User: The target is a GWxTD domain-containing protein from a marine sediment metagenome, and the binder is a nanobody.

Target sequence: MLWAIEKAKFGQTFISYGSKYLDFDIRFDRERKEIEISIPVSSLSFRAEDGLLKADFEFKFFINEKGGLKRDEFTRLRSFAKPEDDVLQLEEIIFNFPYDLKPGKYYFDVLLIGKDGIGKARKIFEIKV

Starting nanobody, numbered sequentially along the chain: QVQLVESGGGLVQAGGSLKVSCAASGRSIKKYTMAWFRQAPGKEREFVSGINSKGDTKYADSVKGRFTISRDNTKNTVSLQMDSLKPEDTAVYYCAAIVFLNIGGIRPERFLYWGQGTQVTVSS

Folding the sequences together gives this model.
Amino acid sequence: MLWAIEKAKFGQTFISYGSKYLDFDIRFDRERKEIEISIPVSSLSFRAEDGLLKADFEFKFFINEKGGLKRDEFTRLRSFAKPEDDVLQLEEIIFNFPYDLKPGKYYFDVLLIGKDGIGKARKIFEIKV
Amino acid sequence: QVQLVESGGGLVQAGGSLKVSCAASGRSIKKYTMAWFRQAPGKEREFVSGINSKGDTKYADSVKGRFTISRDNTKNTVSLQMDSLKPEDTAVYYCAAIVFLNIGGIRPERFLYWGQGTQVTVSS
Repeated sequence: MLWAIEKAKFGQTFISYGSKYLDFDIRFDRERKEIEISIPVSSLSFRAEDGLLKADFEFKFFINEKGGLKRDEFTRLRSFAKPEDDVLQLEEIIFNFPYDLKPGKYYFDVLLIGKDGIGKARKIFEIKV
Repeated sequence: QVQLVESGGGLVQAGGSLKVSCAASGRSIKKYTMAWFRQAPGKEREFVSGINSKGDTKYADSVKGRFTISRDNTKNTVSLQMDSLKPEDTAVYYCAAIVFLNIGGIRPERFLYWGQGTQVTVSS
């Protein structure tokens, strides 16, 4: 979508800019056919509940084939809950999302929404599969 | 498993300065967001200042420009330098900690560890 691409060029990269805000990175694992999102734990706000540190996320994916017709849109929910000692050993939280793509170049427009004051970030990635 | 002990409170005249400190034990505070809250008699506990593990700081509007938060991960301490003190700064000051909290989410209910507080009294 040209409109979605133009919007992301102007706003989304700057909004998700820096380690002061909710941040994430993405890659596509061709062998496992998965989208992998990594979130630095230092960019999160956890809530303490039942002896665990918890965080909840909504991921909105908009995937467009560069120079082709593939267009896809979907939403996924993920939750994190670990004891404080486990969280202290982590640098990042990794979530995997089953997803298959034929070889090509794609734009991955991803909106990450964290619940309960975590915040949100939107980034567009150009990924060669 | 983090113990927090505040010190440095006392009586000071308006316009004066005071430094309160928070010593942490049991665990390094390197990955912790540390914050100061205060509570005056008959009022709710309110946010004063916070500093995350990366050194980013936040201040309540009522103390901006007068208070400075700092951390020393080597000594496992966090400090609050309070300048230009006013009678309305009179309160018990509490140190609090939680692992990894971005600076935008600082509210008392998010903090896991609390000190017992140190009294700051500012006389007219």

What is the site like?

Expert: It spans the target's Val41 to Ala48, Leu53, a helix from Glu84 to Gln89, and loops around Tyr21 and Asp116. The nanobody's CDR1 meets that helix, while CDR3 covers most of the rest. All structures and binding outcomes here are computed predictions, not measurements.

User: Does binding get worse or better with lysine in place of Arg27, methionine in place of Phe100 and tryptophan in place of Leu112?

Expert: Worse, most likely. Originally, Arg27 forms salt bridges with the target's Glu84 and Asp85, while Phe100 and Leu112 make nonpolar contacts. The mutant cannot be placed reliably, so the cause is unclear.

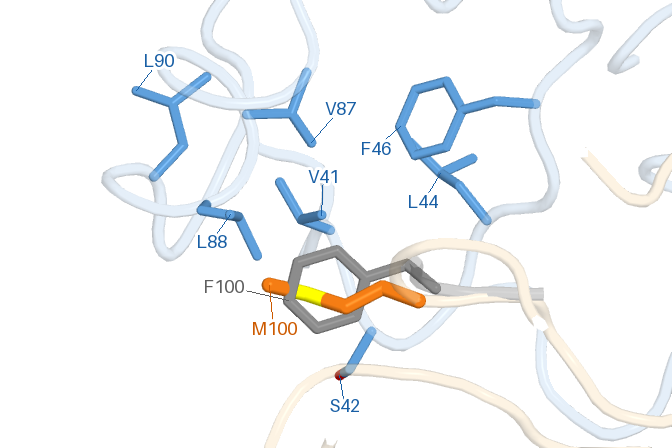
Methionine in place of Phe100 near target Val41, Phe46 and Val87, with the old side chain gray, the new orange and the target blue. Here and below, any dashes link polar atoms that lie close in one sampled model; some don't hold up in repeat predictions, and the text doesn't count them.

User: Is alanine in place of Phe100, with valine in place of Gly105, a gain for affinity?

Expert: Yes, predicted affinity improves, and this becomes the working design. Ala100 still touches the target's Val41 and Phe46 and adds a backbone hydrogen bond to Phe46. Val105 reaches target Gly117 and Ile118, where glycine had no stable contact. Either substitution could be responsible.

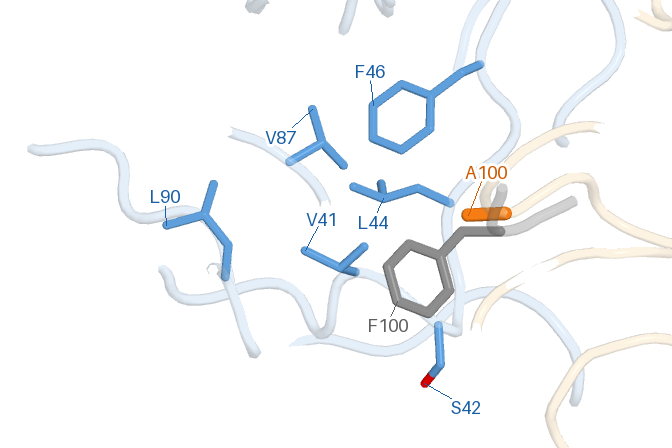
Alanine in place of Phe100, near target Val41 and Phe46.

User: Would serine in place of Asp56, leucine in place of Ile98 and phenylalanine in place of Leu101 disrupt binding?

Expert: Yes, binding is predicted to weaken. Phe101 gains a backbone bond to target Leu44, but position 98 leaves target Leu53, Ala100 loses target Phe46, and position 56 no longer grazes target Tyr21. The losses seem to outweigh the gain.

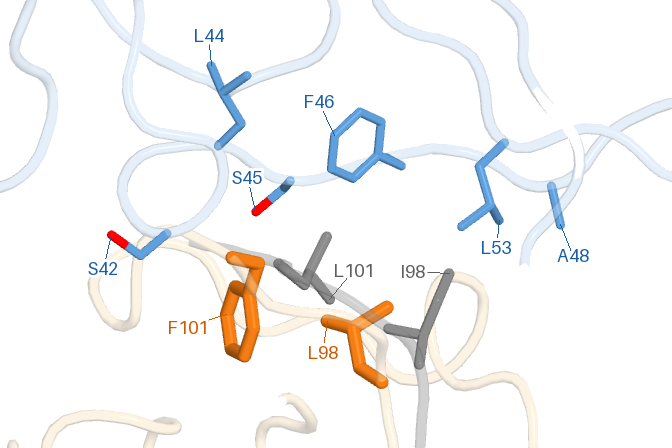
Phenylalanine in place of Leu101 and leucine in place of Ile98, near target Ser45 and Leu53.

User: Is binding worse or better with threonine in place of Ile98, asparagine in place of Leu101 and phenylalanine in place of Arg110?

Expert: Better, the prediction says, and all three carry forward. Arg110 hydrogen-bonded to the target backbone at Phe46 and Asp116; Phe110 instead lies against both, plus Ser45, Arg47 and Ile118, a surface that may suit a flat ring. Asn101 turns packing against target Ser45 into a hydrogen bond, while Thr98 only grazes target Leu53. Their separate contributions are unknown.

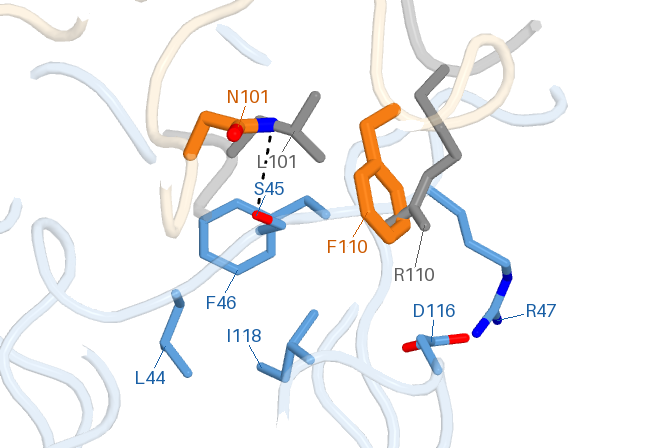
Phenylalanine in place of Arg110 and asparagine in place of Leu101, near target Ser45, Arg47 and Ile118.

User: Does leucine in place of Val99, with proline in place of Leu112, raise affinity?

Expert: No, it reduces predicted affinity. Leu99 keeps valine's hydrophobic partners, but both positions lose target Glu84. Pro112 also gives up target Leu53, perhaps because its ring lacks leucine's reach.

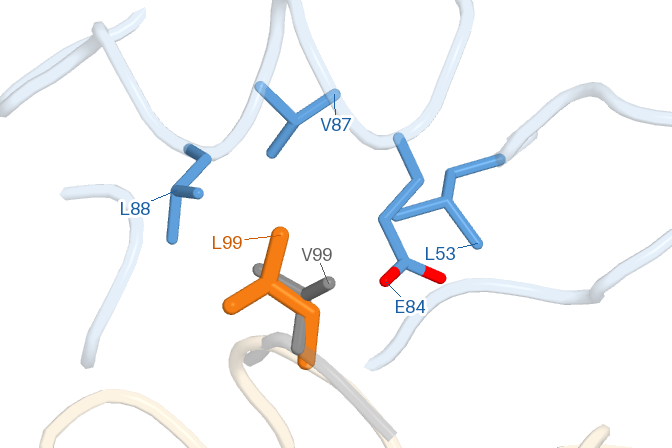
Leucine in place of Val99, near target Leu53, Val87 and Leu88.

User: Would glutamate in place of Val99 and isoleucine in place of Phe111 disrupt binding?

Expert: Yes, severely in the prediction, with no dependable pose. Val99 sits against the target's Leu53, Val87 and Leu88, where burying a charge near Glu84 is plausibly costly. Phe111 only brushes target Ala48, though it might support the binder's loop.

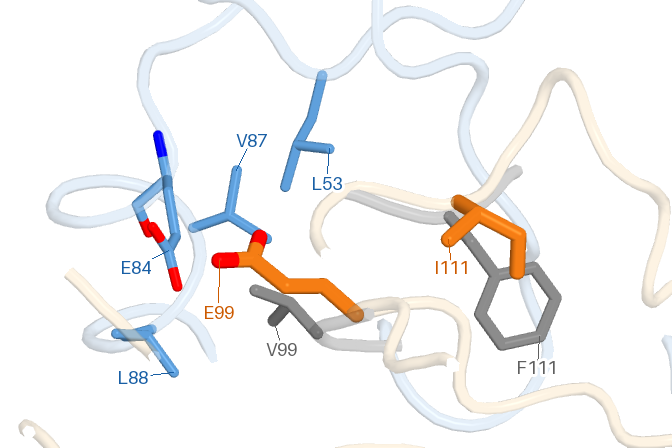
Glutamate in place of Val99 and isoleucine in place of Phe111, overlaid on the earlier pose near target Leu53 and Glu84.

User: How does binding fare with leucine in place of Val99, valine in place of Ile103 and proline in place of Leu112?

Expert: Far worse, most likely, and no clear pose emerges. Two of these were already unfavorable together; shortening Ile103, which rests on target Tyr21, may further loosen a weakened interface.

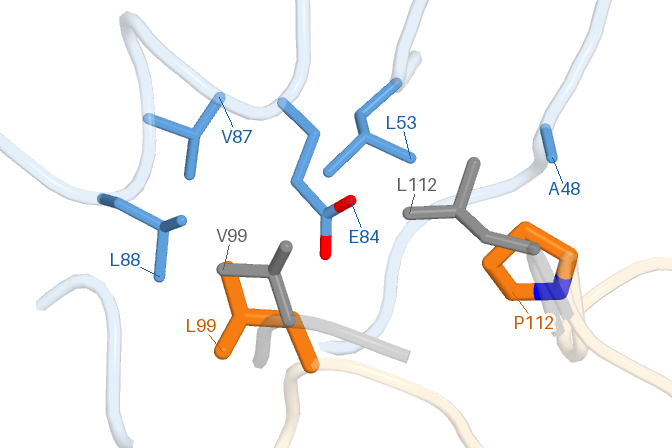
Leucine in place of Val99 and proline in place of Leu112, near target Ala48 and Leu53.

User: Is affinity gained with phenylalanine in place of Lys54, leucine in place of Phe111 and leucine in place of Tyr113?

Expert: No, predicted affinity falls sharply. Lys54 and Phe111 hardly meet the target, whereas Tyr113 hydrogen-bonds to its Glu84, which a leucine side chain cannot do. That is a plausible cause, but the mutant's placement is uncertain.

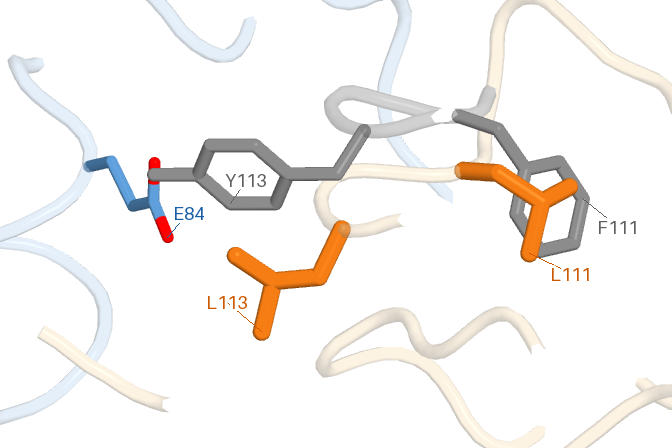
Leucine in place of both Tyr113 and Phe111, with target Glu84.

User: Would serine in place of Lys30, glycine in place of Thr98 and lysine in place of Glu109 disrupt binding?

Expert: No, they enhance predicted binding, giving the new working design. Lys109 keeps the backbone bond to target Ala48, adds contact with Arg47 and forms a salt bridge with Asp116 on the target. Ser30 and Gly98 make no lasting contact, but Val99 now pairs with target Phe46 backbone to backbone, possibly helped by glycine's flexibility.

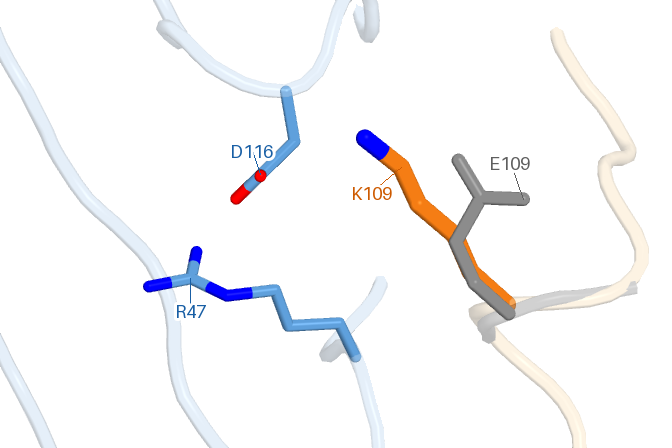
Lysine in place of Glu109, near target Arg47 and Asp116.

User: Does binding get worse or better with leucine in place of Val99 and valine in place of Ile103?

Expert: Most likely neither, so the working design stays. Leu99 keeps the backbone bond to the target's Phe46 and reaches its Val87 and Leu88; Val103 still meets target Tyr21. This points toward Pro112 in the earlier losses, although the surrounding sequence has changed.

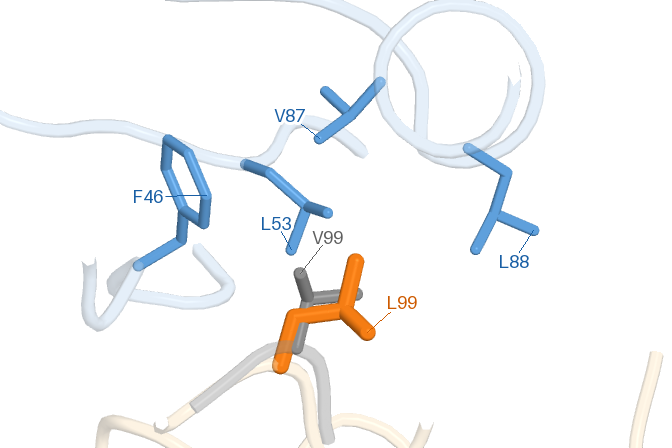
Leucine in place of Val99, near target Phe46 and Val87.

User: Do methionine in place of Asn101, arginine in place of Asn102 and histidine in place of Tyr113 improve affinity?

Expert: No, they greatly reduce modelled affinity. His113 retains target Glu84, but Met101 loses the hydrogen bond to target Val41, and Arg102 loses the one to target Ser43, along with packing against target Leu44 and Ile118. Compact amides seem to fit this backbone better than long side chains.

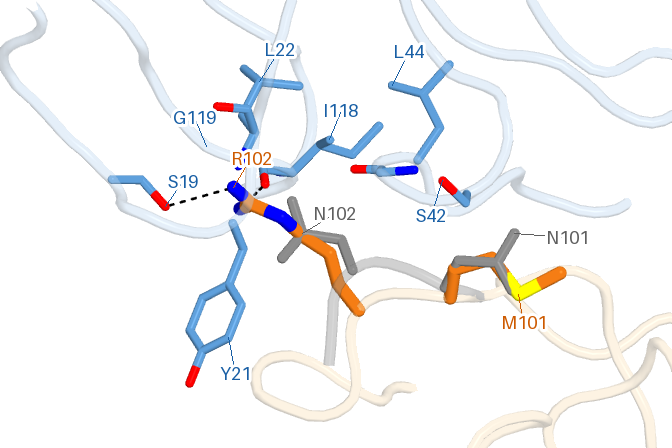
Arginine in place of Asn102 and methionine in place of Asn101, near target Tyr21, Ser43 and Leu44.

User: Would proline in place of Asn101 and isoleucine in place of Gly104 disrupt binding?

Expert: Yes, predicted binding is badly disrupted. Pro101 touches the target but loses the hydrogen bonds to its Val41, Leu44 and Ser45, consistent with proline having neither a backbone NH nor a polar side chain. Ile104 finds no steady partner.

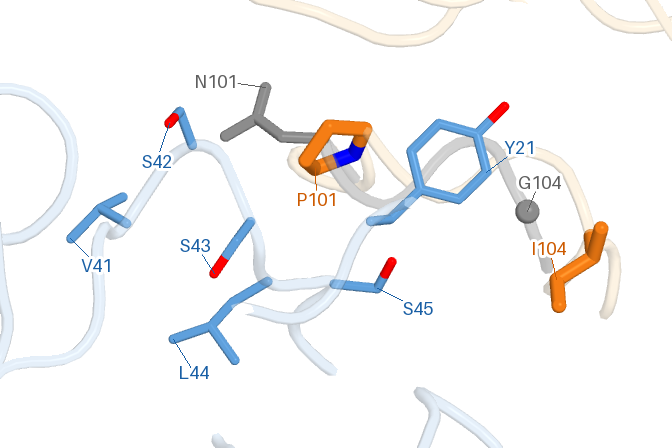
Proline in place of Asn101 and isoleucine in place of Gly104, near target Tyr21, Val41 and Leu44.

User: Is binding worse or better with threonine in place of both Val99 and Asn102?

Expert: Far worse by prediction, with no trustworthy pose. Threonine may be too short to bridge the target's Ser43 and Ile118 as Asn102 does, and at position 99 it brings a hydroxyl to a hydrophobic patch. Either could matter.

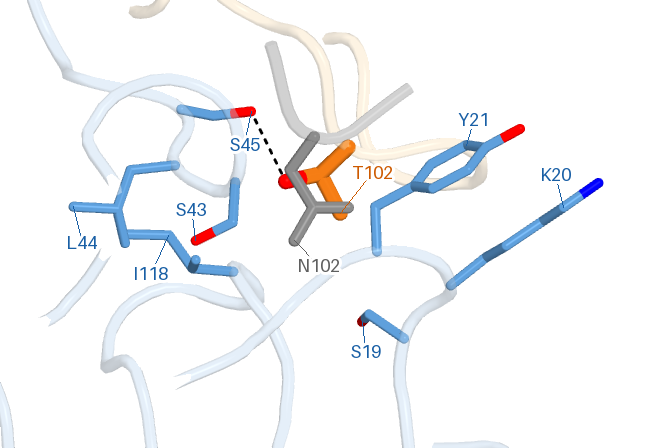
Threonine in place of Asn102, near target Tyr21, Ser43 and Ile118.

User: Do arginine in place of Lys54, leucine in place of Val99 and leucine in place of Ile106 increase affinity?

Expert: No, expected affinity is about unchanged, and none is kept. Arg54 reaches target Tyr21 and Leu99 reaches target Leu88, but the binder's Lys31 and Tyr32 stop packing against that leucine, possibly offsetting the gains. Position 106 stays out of contact.

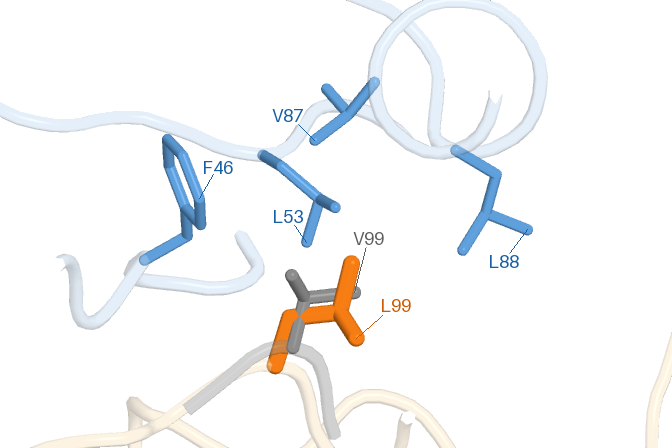
Leucine in place of Val99, near target Leu53 and Leu88.

User: Would asparagine in place of Gly104 and glycine in place of Lys109 disrupt binding?

Expert: No, modelled binding looks undisturbed, and the working design stands. Position 104 still just brushes target Tyr21. Gly109 loses the salt bridge to target Asp116 but keeps the backbone bond to target Ala48. The bridge may be dispensable, or a new bond from binder Asp56 to target Tyr21 may compensate.

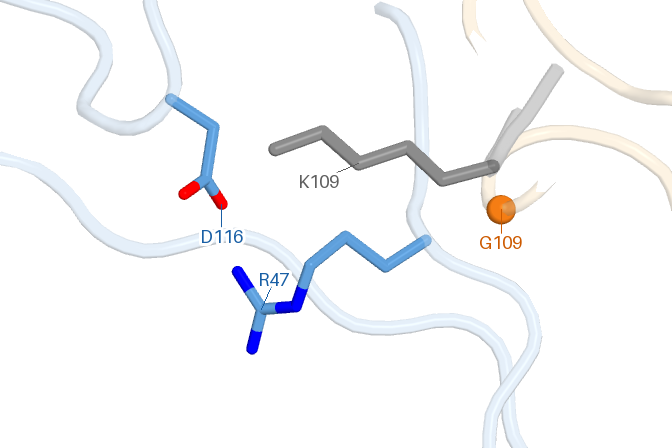
Glycine in place of Lys109, near target Arg47 and Asp116.

User: Does binding get worse or better with glutamine in place of Arg27 and isoleucine in place of Val99?

Expert: Worse, most likely. Ile99 keeps valine's contacts and adds the target's Val87 and Leu88. Neutral Gln27 forfeits the salt bridges to target Glu84 and Asp85, which seems the likelier cause.

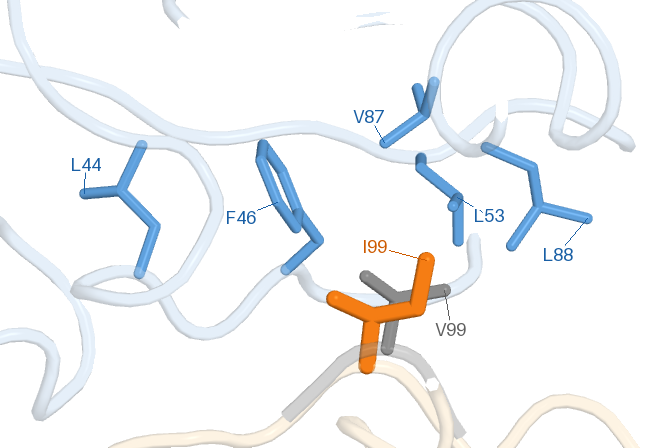
Isoleucine in place of Val99, near target Phe46, Leu53 and Val87.

User: Is affinity gained with threonine in place of Gly98, proline in place of Asn101 and leucine in place of Val105?

Expert: No, predicted affinity drops steeply. Pro101 loses asparagine's hydrogen bonds, and Val99 no longer pairs with target Phe46. Leu105 still meets target Ile118, and Thr98 skims target Leu53. Proline is again the suspect, though never tested alone.

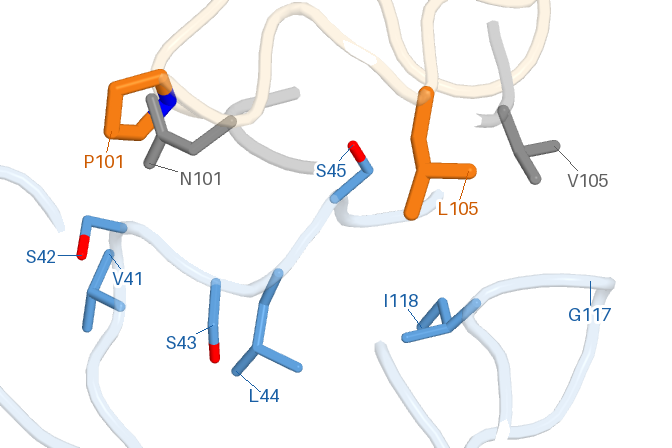
Proline in place of Asn101 and leucine in place of Val105, near target Ser42, Ser45 and Ile118.

User: Which design comes out best?

Expert: The working design with Ser30, Gly98, Ala100, Asn101, Val105, Lys109 and Phe110. It is predicted to bind far better than the start, with a confidently modelled interface.

Its sequence: QVQLVESGGGLVQAGGSLKVSCAASGRSISKYTMAWFRQAPGKEREFVSGINSKGDTKYADSVKGRFTISRDNTKNTVSLQMDSLKPEDTAVYYCAAGVANNIGVIRPKFFLYWGQGTQVTVSS

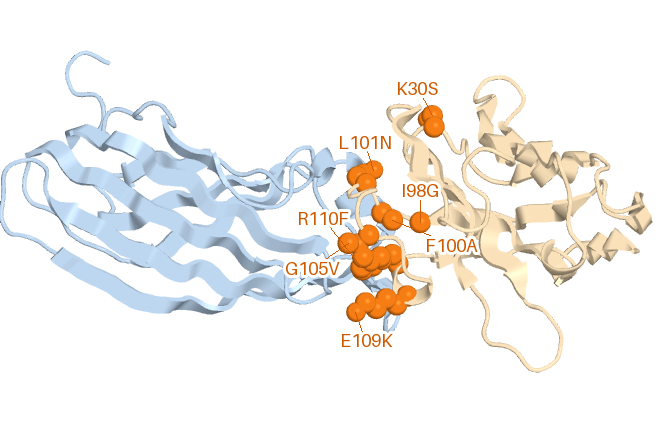
The final complex, with the target pale blue, the binder pale orange and changed side chains as orange spheres.

User: What does this target want from a binder?

Expert: The predictions favor a CDR3 that hydrogen-bonds along the target's Val41 to Ala48 stretch. On the binder, that means an aliphatic residue at 99, a small one at 100, and asparagines at 101 and 102. Around these, Ile103 covers target Tyr21, Val105 and aromatic Phe110 cover target Ile118, and Leu112 meets target Ala48 and Leu53. The target's acidic helix is matched by the binder's Arg27 and the hydrogen-bond donors Tyr32 and Tyr113. Binder position 109 bonds through its backbone and accepts lysine or glycine.

Since the substitutions came in groups, individual preferences remain inferences. The predictions argue against proline at binder positions 101 or 112, polar or charged side chains at 99, and replacing Asn102 or Arg27.